Fitting a helical minibinder to a DUF721 domain

A protein surface made mostly of leucine, alanine and aromatic rings offers few charges for a partner to pair with. A binder has to cover it with side chains of suitable shape, without stranding polar groups away from water. Such a site, largely helical and dotted with serines, lay near the amino terminus of a DUF721 domain-containing protein from an Acidobacteriota bacterium.

Target sequence: MEPLSGVLFSLYRGSPQYGDWVVASLGAAWPGIVGERLAAECRPIRFRQSELVIAARDLGWAEALRGMKPRLLEKLRAATAGAVADLSVVVGGAGGGVP

Starting binder sequence: SFHRGFSRIKIEAFVGYIRIMAADDLSPAETRRLLEELTDSFKAQAEALFREYGLEKEFERLRRRLDRARRAA

The binder was a three-helix protein of 73 residues. All structures and binding outcomes here were computed, and none was measured. Each design was made from, and compared with, the best so far, called the parent.

The first design, S7W/F14M, was predicted to bind far less strongly than the starting binder. Both substitutions lay in helix 1, where S7 had grazed the target's W21 and F14 had sat among its S5, F9, S25, L26, A29, I33 and A79. No reliable complex emerged. A flexible methionine may have filled this hydrophobic pocket poorly, but its effect could not be separated from that of the tryptophan.

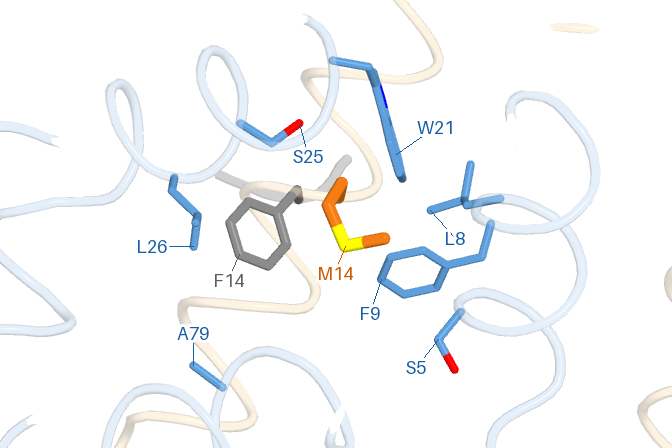
F14M near the target's F9, L26 and A79, with the old side chain gray, the new one orange and target residues blue. Here and below, any dashes link polar atoms that lie close in one sampled model; some don't hold up in repeat predictions, and the text doesn't count them.

What F14L/L62F produced, in prediction, was much weaker binding. It removed the ring at binder position 14 and added one in helix 3, where L62 had met the target's L11. Again the binder could not be placed with confidence, and either substitution might have been responsible.

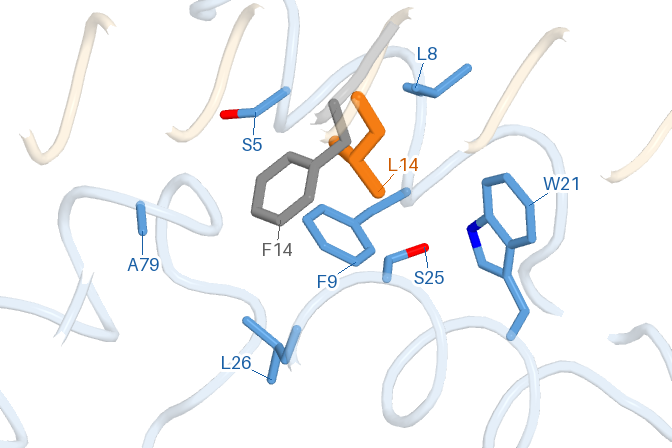
F14L beside the target's L8, F9, S25 and L26.

With A22D, the binder appeared in the model to bind far less tightly. A22, in helix 1, had only brushed the target's G32, yet replacing it left no trustworthy bound structure. A carboxylate so near the target's backbone may have lost water without gaining a partner.

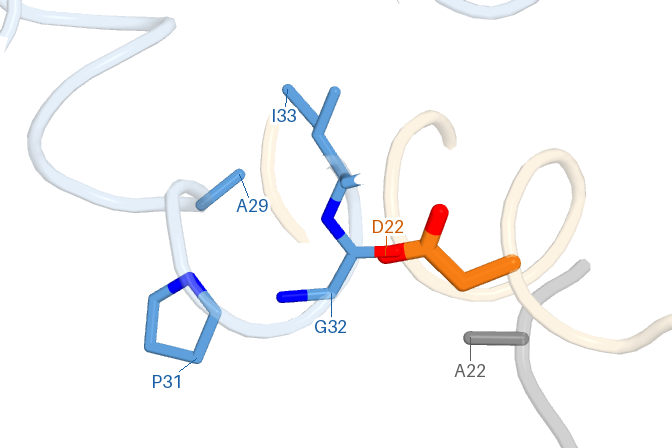
A22D, laid onto the earlier design's pose, near the target's A29, P31, G32 and I33.

E56S was predicted to strengthen the interaction, and this design became the parent. Neither residue at this helix 3 position made steady contact with the target, and the binder's A73 lost touch with the target's M1. The contacts did not explain the gain.

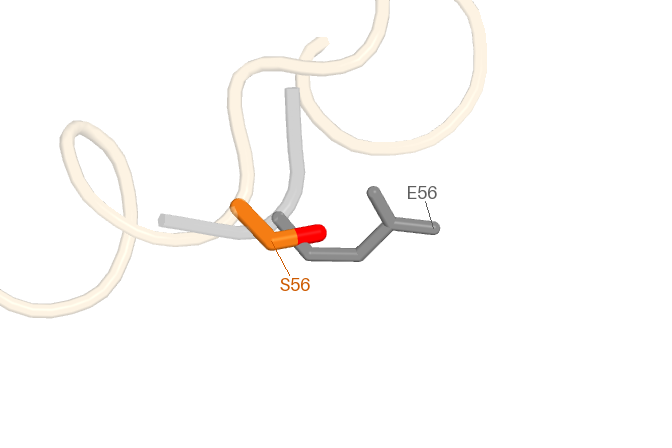
E56S, with no target residue close enough to be drawn.

Once K10S/A69V was introduced, the design became a tighter binder by calculation, and both substitutions were carried forward. In helix 1, K10 had reached the target's L8, L11 and W21, whereas serine touched only W21. In the terminal loop, A69 had skimmed the target's E2, but valine settled against its L4, and the binder's R70 gained a backbone hydrogen bond with that E2. Better anchoring of the loop was a plausible cause, although the substitutions were not tested apart.

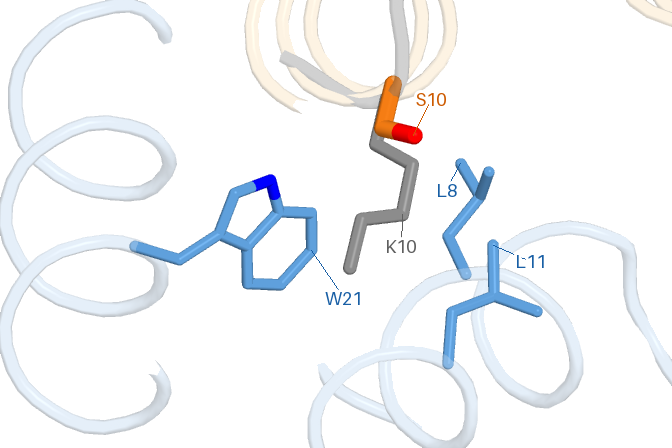
K10S beside the target's L8, L11 and W21.

F6L/S7A also gave tighter predicted binding and supplied the next parent. Leucine kept the contact F6 had made with the target's Y12 but gave up L11, and alanine preserved a backbone hydrogen bond to Y12. The binder's S10 now hydrogen-bonded to the target's W21, and its L66 regained the target's V7. The pair may have let helix 1 seat more comfortably, with alanine also favoring helical structure.

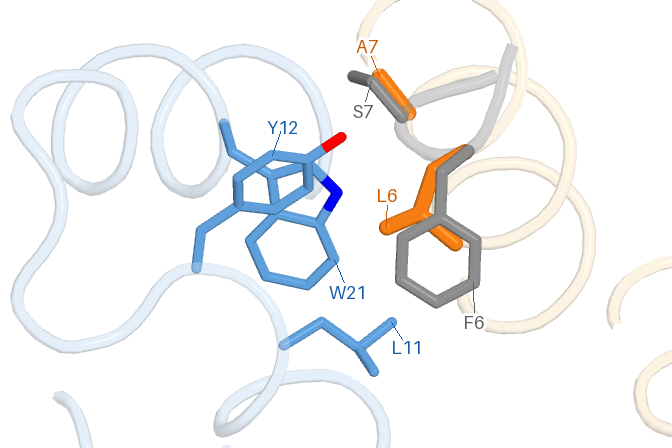
F6L/S7A near the target's L11, Y12 and W21.

Edited by F14L/V69A, the binder was expected to bind much less strongly. The binder's L14 touched the target's S5, L8 and F9 but fell short of L26, A29, I33 and A79, while A69 only glanced off the target's amino-terminal stretch. The hydrogen bond from the binder's S10 also disappeared. Hydrophobic contact had thinned in two separate places.

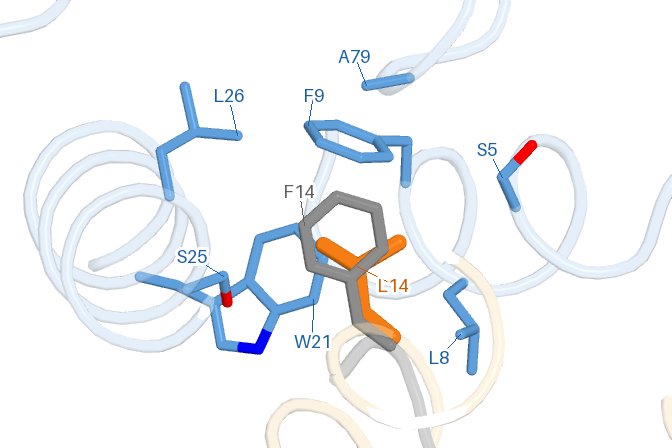
F14L among the target's S5, L8, F9 and L26.

The computed result of Y17E/L38A was much weaker binding. Y17 in helix 1 and L38 in helix 2 had both covered the target's L4. Glutamate still touched L4 and formed hydrogen bonds to the target's S5 and nearby backbone, but alanine made no lasting contact. The new bonds apparently could not repay the lost nonpolar cover, perhaps because water could satisfy the same groups.

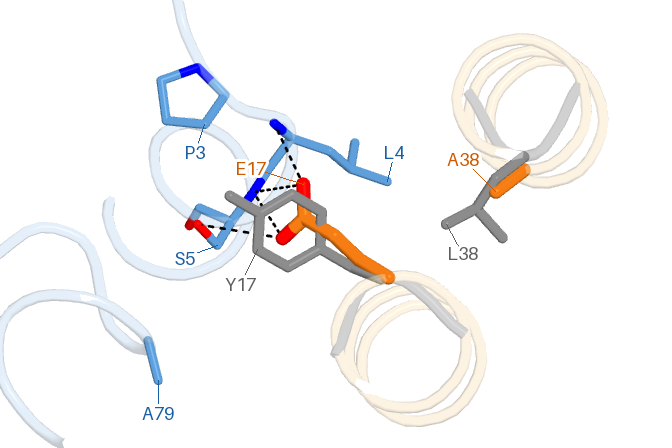
Y17E/L38A near the target's P3, L4 and S5.

With S10R/F14Y, the modelled binder held the target about as tightly as before, and the parent was retained. Arginine lay along the target's L8, L11 and W21 and hydrogen-bonded to its backbone. Tyrosine kept the pocket contacts of phenylalanine and added a hydrogen bond to the backbone of the target's A79. The pocket thus seemed to accept another six-membered aromatic ring, although the binder's H3 and A7 lost their backbone hydrogen bonds to the target's Y12.

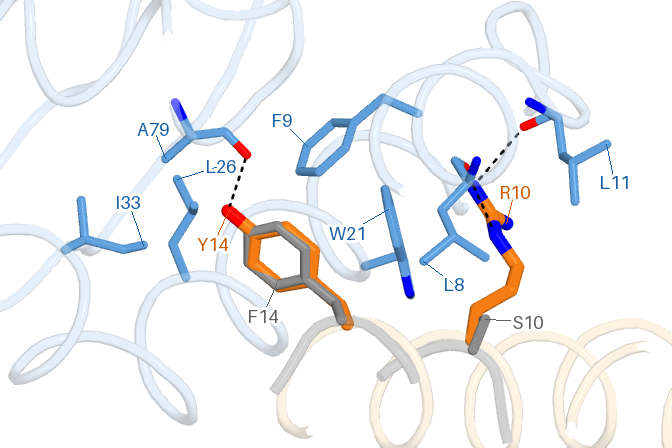
S10R/F14Y among the target's L8, F9, L11, W21 and A79.

L6F/S10K left the predicted interaction essentially unchanged and was not adopted. Both restored residues reached the target's L11, and lysine also met its L8. In exchange, the binder lost the hydrogen bond from S10 and the same backbone bonds to the target's Y12. This end of helix 1 seemed to have alternative arrangements of similar merit.

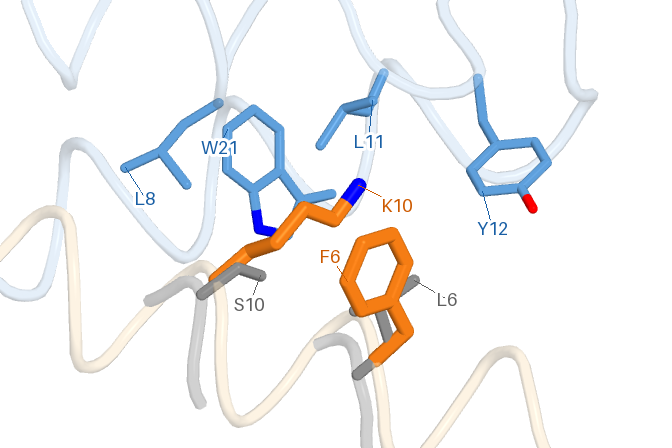
L6F/S10K beside the target's L8, L11, Y12 and W21.

Once Y17A/R68A was introduced, the design became a far weaker binder in the calculation. Y17 had rested against the target's L4 and S5, whereas alanine scarcely reached its M1 and L4. R68, in helix 3, had been only marginally involved. Loss of the tyrosine was therefore the likelier cause, although arginine could also have supported the binder's helix.

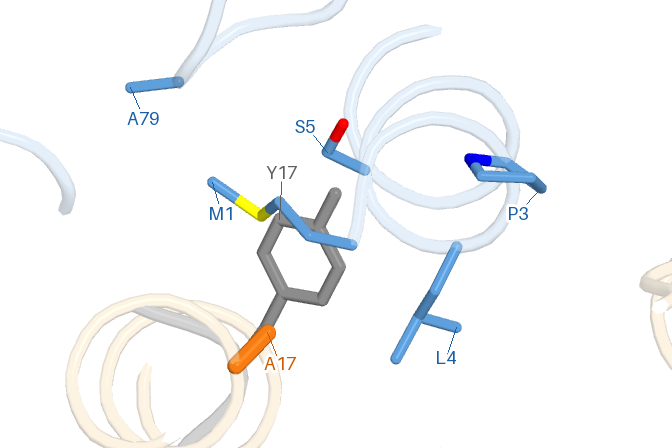
Y17A near the target's M1, P3, L4 and S5.

For F14L alone, the prediction was looser binding. Leucine reached the target's S5, L8, F9 and S25 but left L26, A29, I33 and A79, and the binder's S10 lost its hydrogen bond. Hydrophobicity alone was evidently insufficient, and the pocket seemed to need the reach of a ring. The loss was smaller than with F14L/V69A on the same parent, implying that the binder's V69 contributed too.

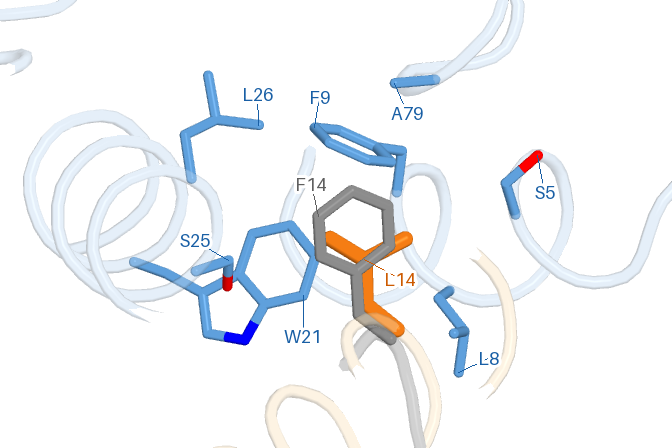
F14L near the target's S5, L8, F9, S25 and L26.

The binder edited by A7W/R68Q was expected to bind about as strongly as the parent, which stayed in place. Tryptophan kept the backbone hydrogen bond to the target's Y12 and spread over its Y12, D20 and W21. Glutamine, like arginine, remained peripheral. The extra contact brought no net gain, but the room available for tryptophan suggested that F14M had been the greater problem in the first design, albeit on a different parent.

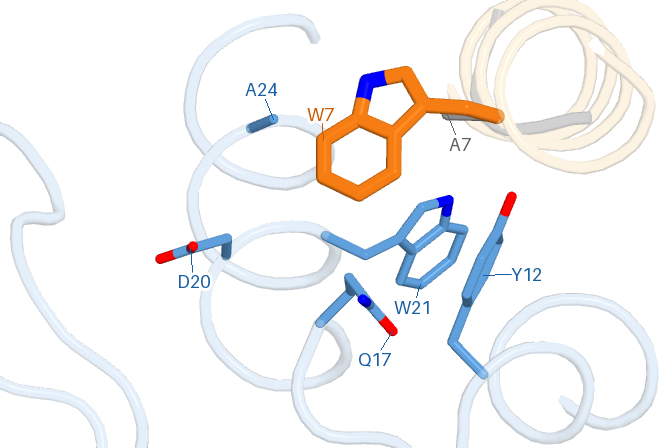
A7W beside the target's Y12, D20 and W21.

What Y17N produced was weaker computed binding. Asparagine made only faint contact with the target's L4 and S5, and the hydrogen bond from the binder's S10 was lost. This single substitution showed that the tyrosine mattered in the model. Together with the glutamate and alanine designs, it suggested that the position needed a broad side chain to cover the target's L4.

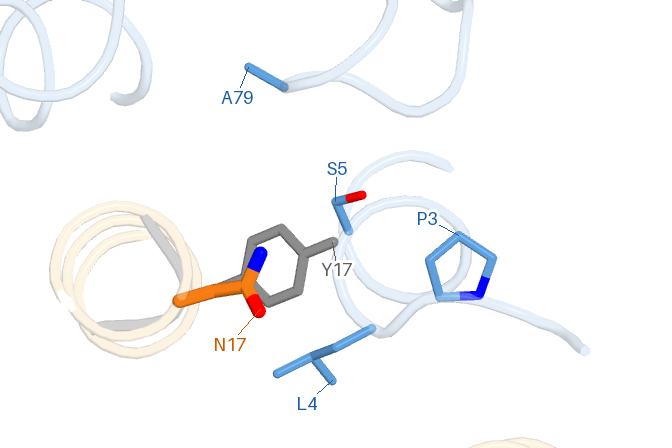
Y17N near the target's P3, L4 and S5.

With V69G/R70I, the binder appeared in prediction to bind less tightly. Glycine gave up the contact with the target's L4, and isoleucine did not keep the backbone hydrogen bond with its E2. Since that bond involved no side chain, its loss suggested that the loop had shifted or loosened, as glycine can encourage.

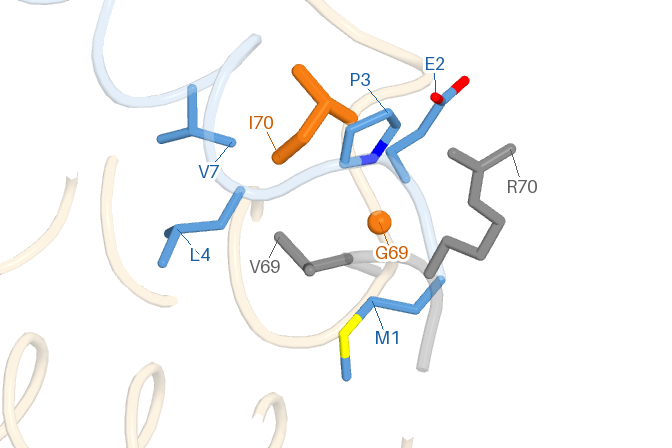
V69G/R70I beside the target's M1, E2, P3, L4 and V7.

A7I/I11T was predicted to weaken the interaction. The binder's I7 gained contact with the target's Y12 and W21. In the same helix, I11 had lain against the target's W21, A24 and S25, whereas threonine hydrogen-bonded to W21 and S25 and left A24. Because position 7 had accommodated tryptophan, the smaller, more polar residue at 11 was the stronger suspect, though it was not tested alone.

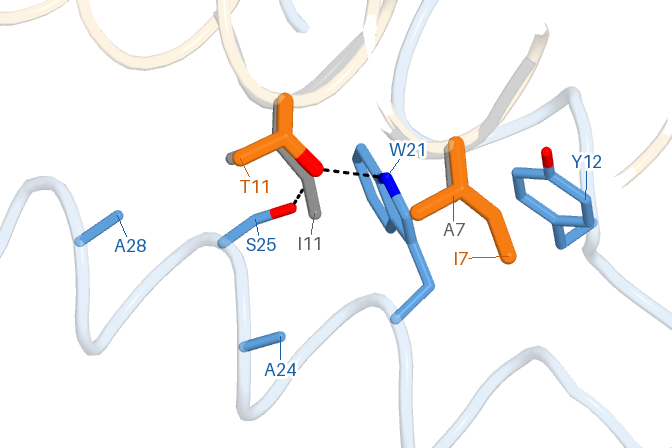
A7I/I11T near the target's Y12, W21, A24 and S25.

Once S10K/V69A was introduced, the modelled design became a weaker binder. Lysine again reached the target's L8, L11 and W21, and the binder's backbone bonds to the target's Y12 were lost, while alanine lost the firm hold on its L4. Lysine had been tolerated alongside L6F, so the result pointed once more, by inference, to the value of the binder's V69.

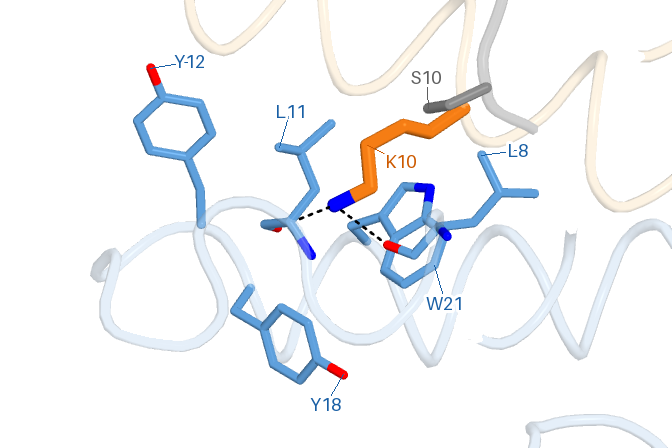
S10K beside the target's L8, L11, Y12 and W21.

For H3F/I18L, the calculation gave far looser binding. At the start of helix 1, phenylalanine kept the backbone hydrogen bond to the target's Y12 but lost histidine's side-chain bond to Y12 and its contact with Q17. Leucine retained the target's I33 and A79 but left A29 and G32, and the binder's A22 also parted from that G32. Either the lost polar bond or the altered branching could have spoiled the fit.

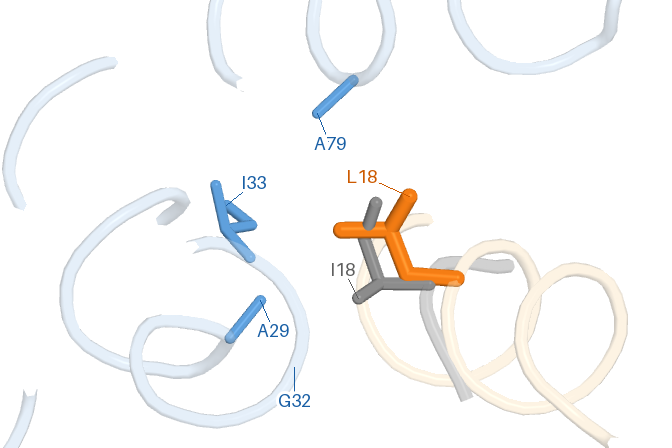
I18L among the target's A29, G32, I33 and A79.

The best design overall carried F6L/S7A/K10S/E56S/A69V. It was predicted to bind far better than the starting binder, with a confidently modelled interface.

Final binder sequence: SFHRGLARISIEAFVGYIRIMAADDLSPAETRRLLEELTDSFKAQAEALFREYGLSKEFERLRRRLDRVRRAA

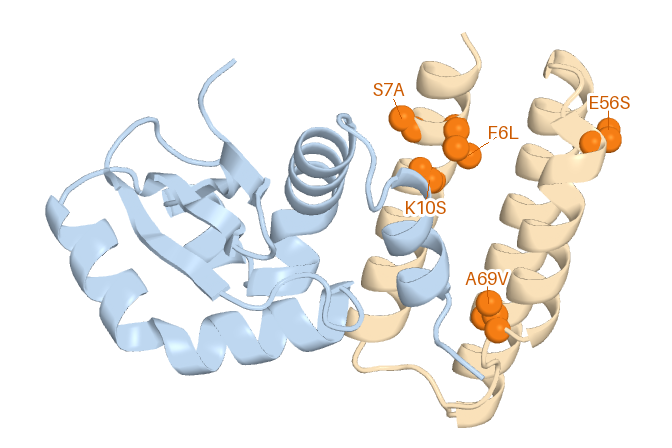
The final complex, with the target pale blue, the binder pale orange and side chains that differ from the start as orange spheres.

The predictions favored an interface carried mainly by binder helix 1. Position 14 needed an aromatic ring, phenylalanine or possibly tyrosine, reaching the target's L26, I33 and A79. Around the target's L4, they favored tyrosine at binder position 17 and valine at 69, probably helped by L38 and the backbone bond from R70. The binder's I11, I18 and H3 were best retained, although that evidence came from paired substitutions. Binder positions 6, 7 and 10 were more permissive, and serine was preferred to glutamate at 56 for reasons the contacts did not reveal. The changes to avoid were aspartate at 22, leucine at 14, small or polar replacements at 17, and, more tentatively, trading well-fitted nonpolar contact for new hydrogen bonds.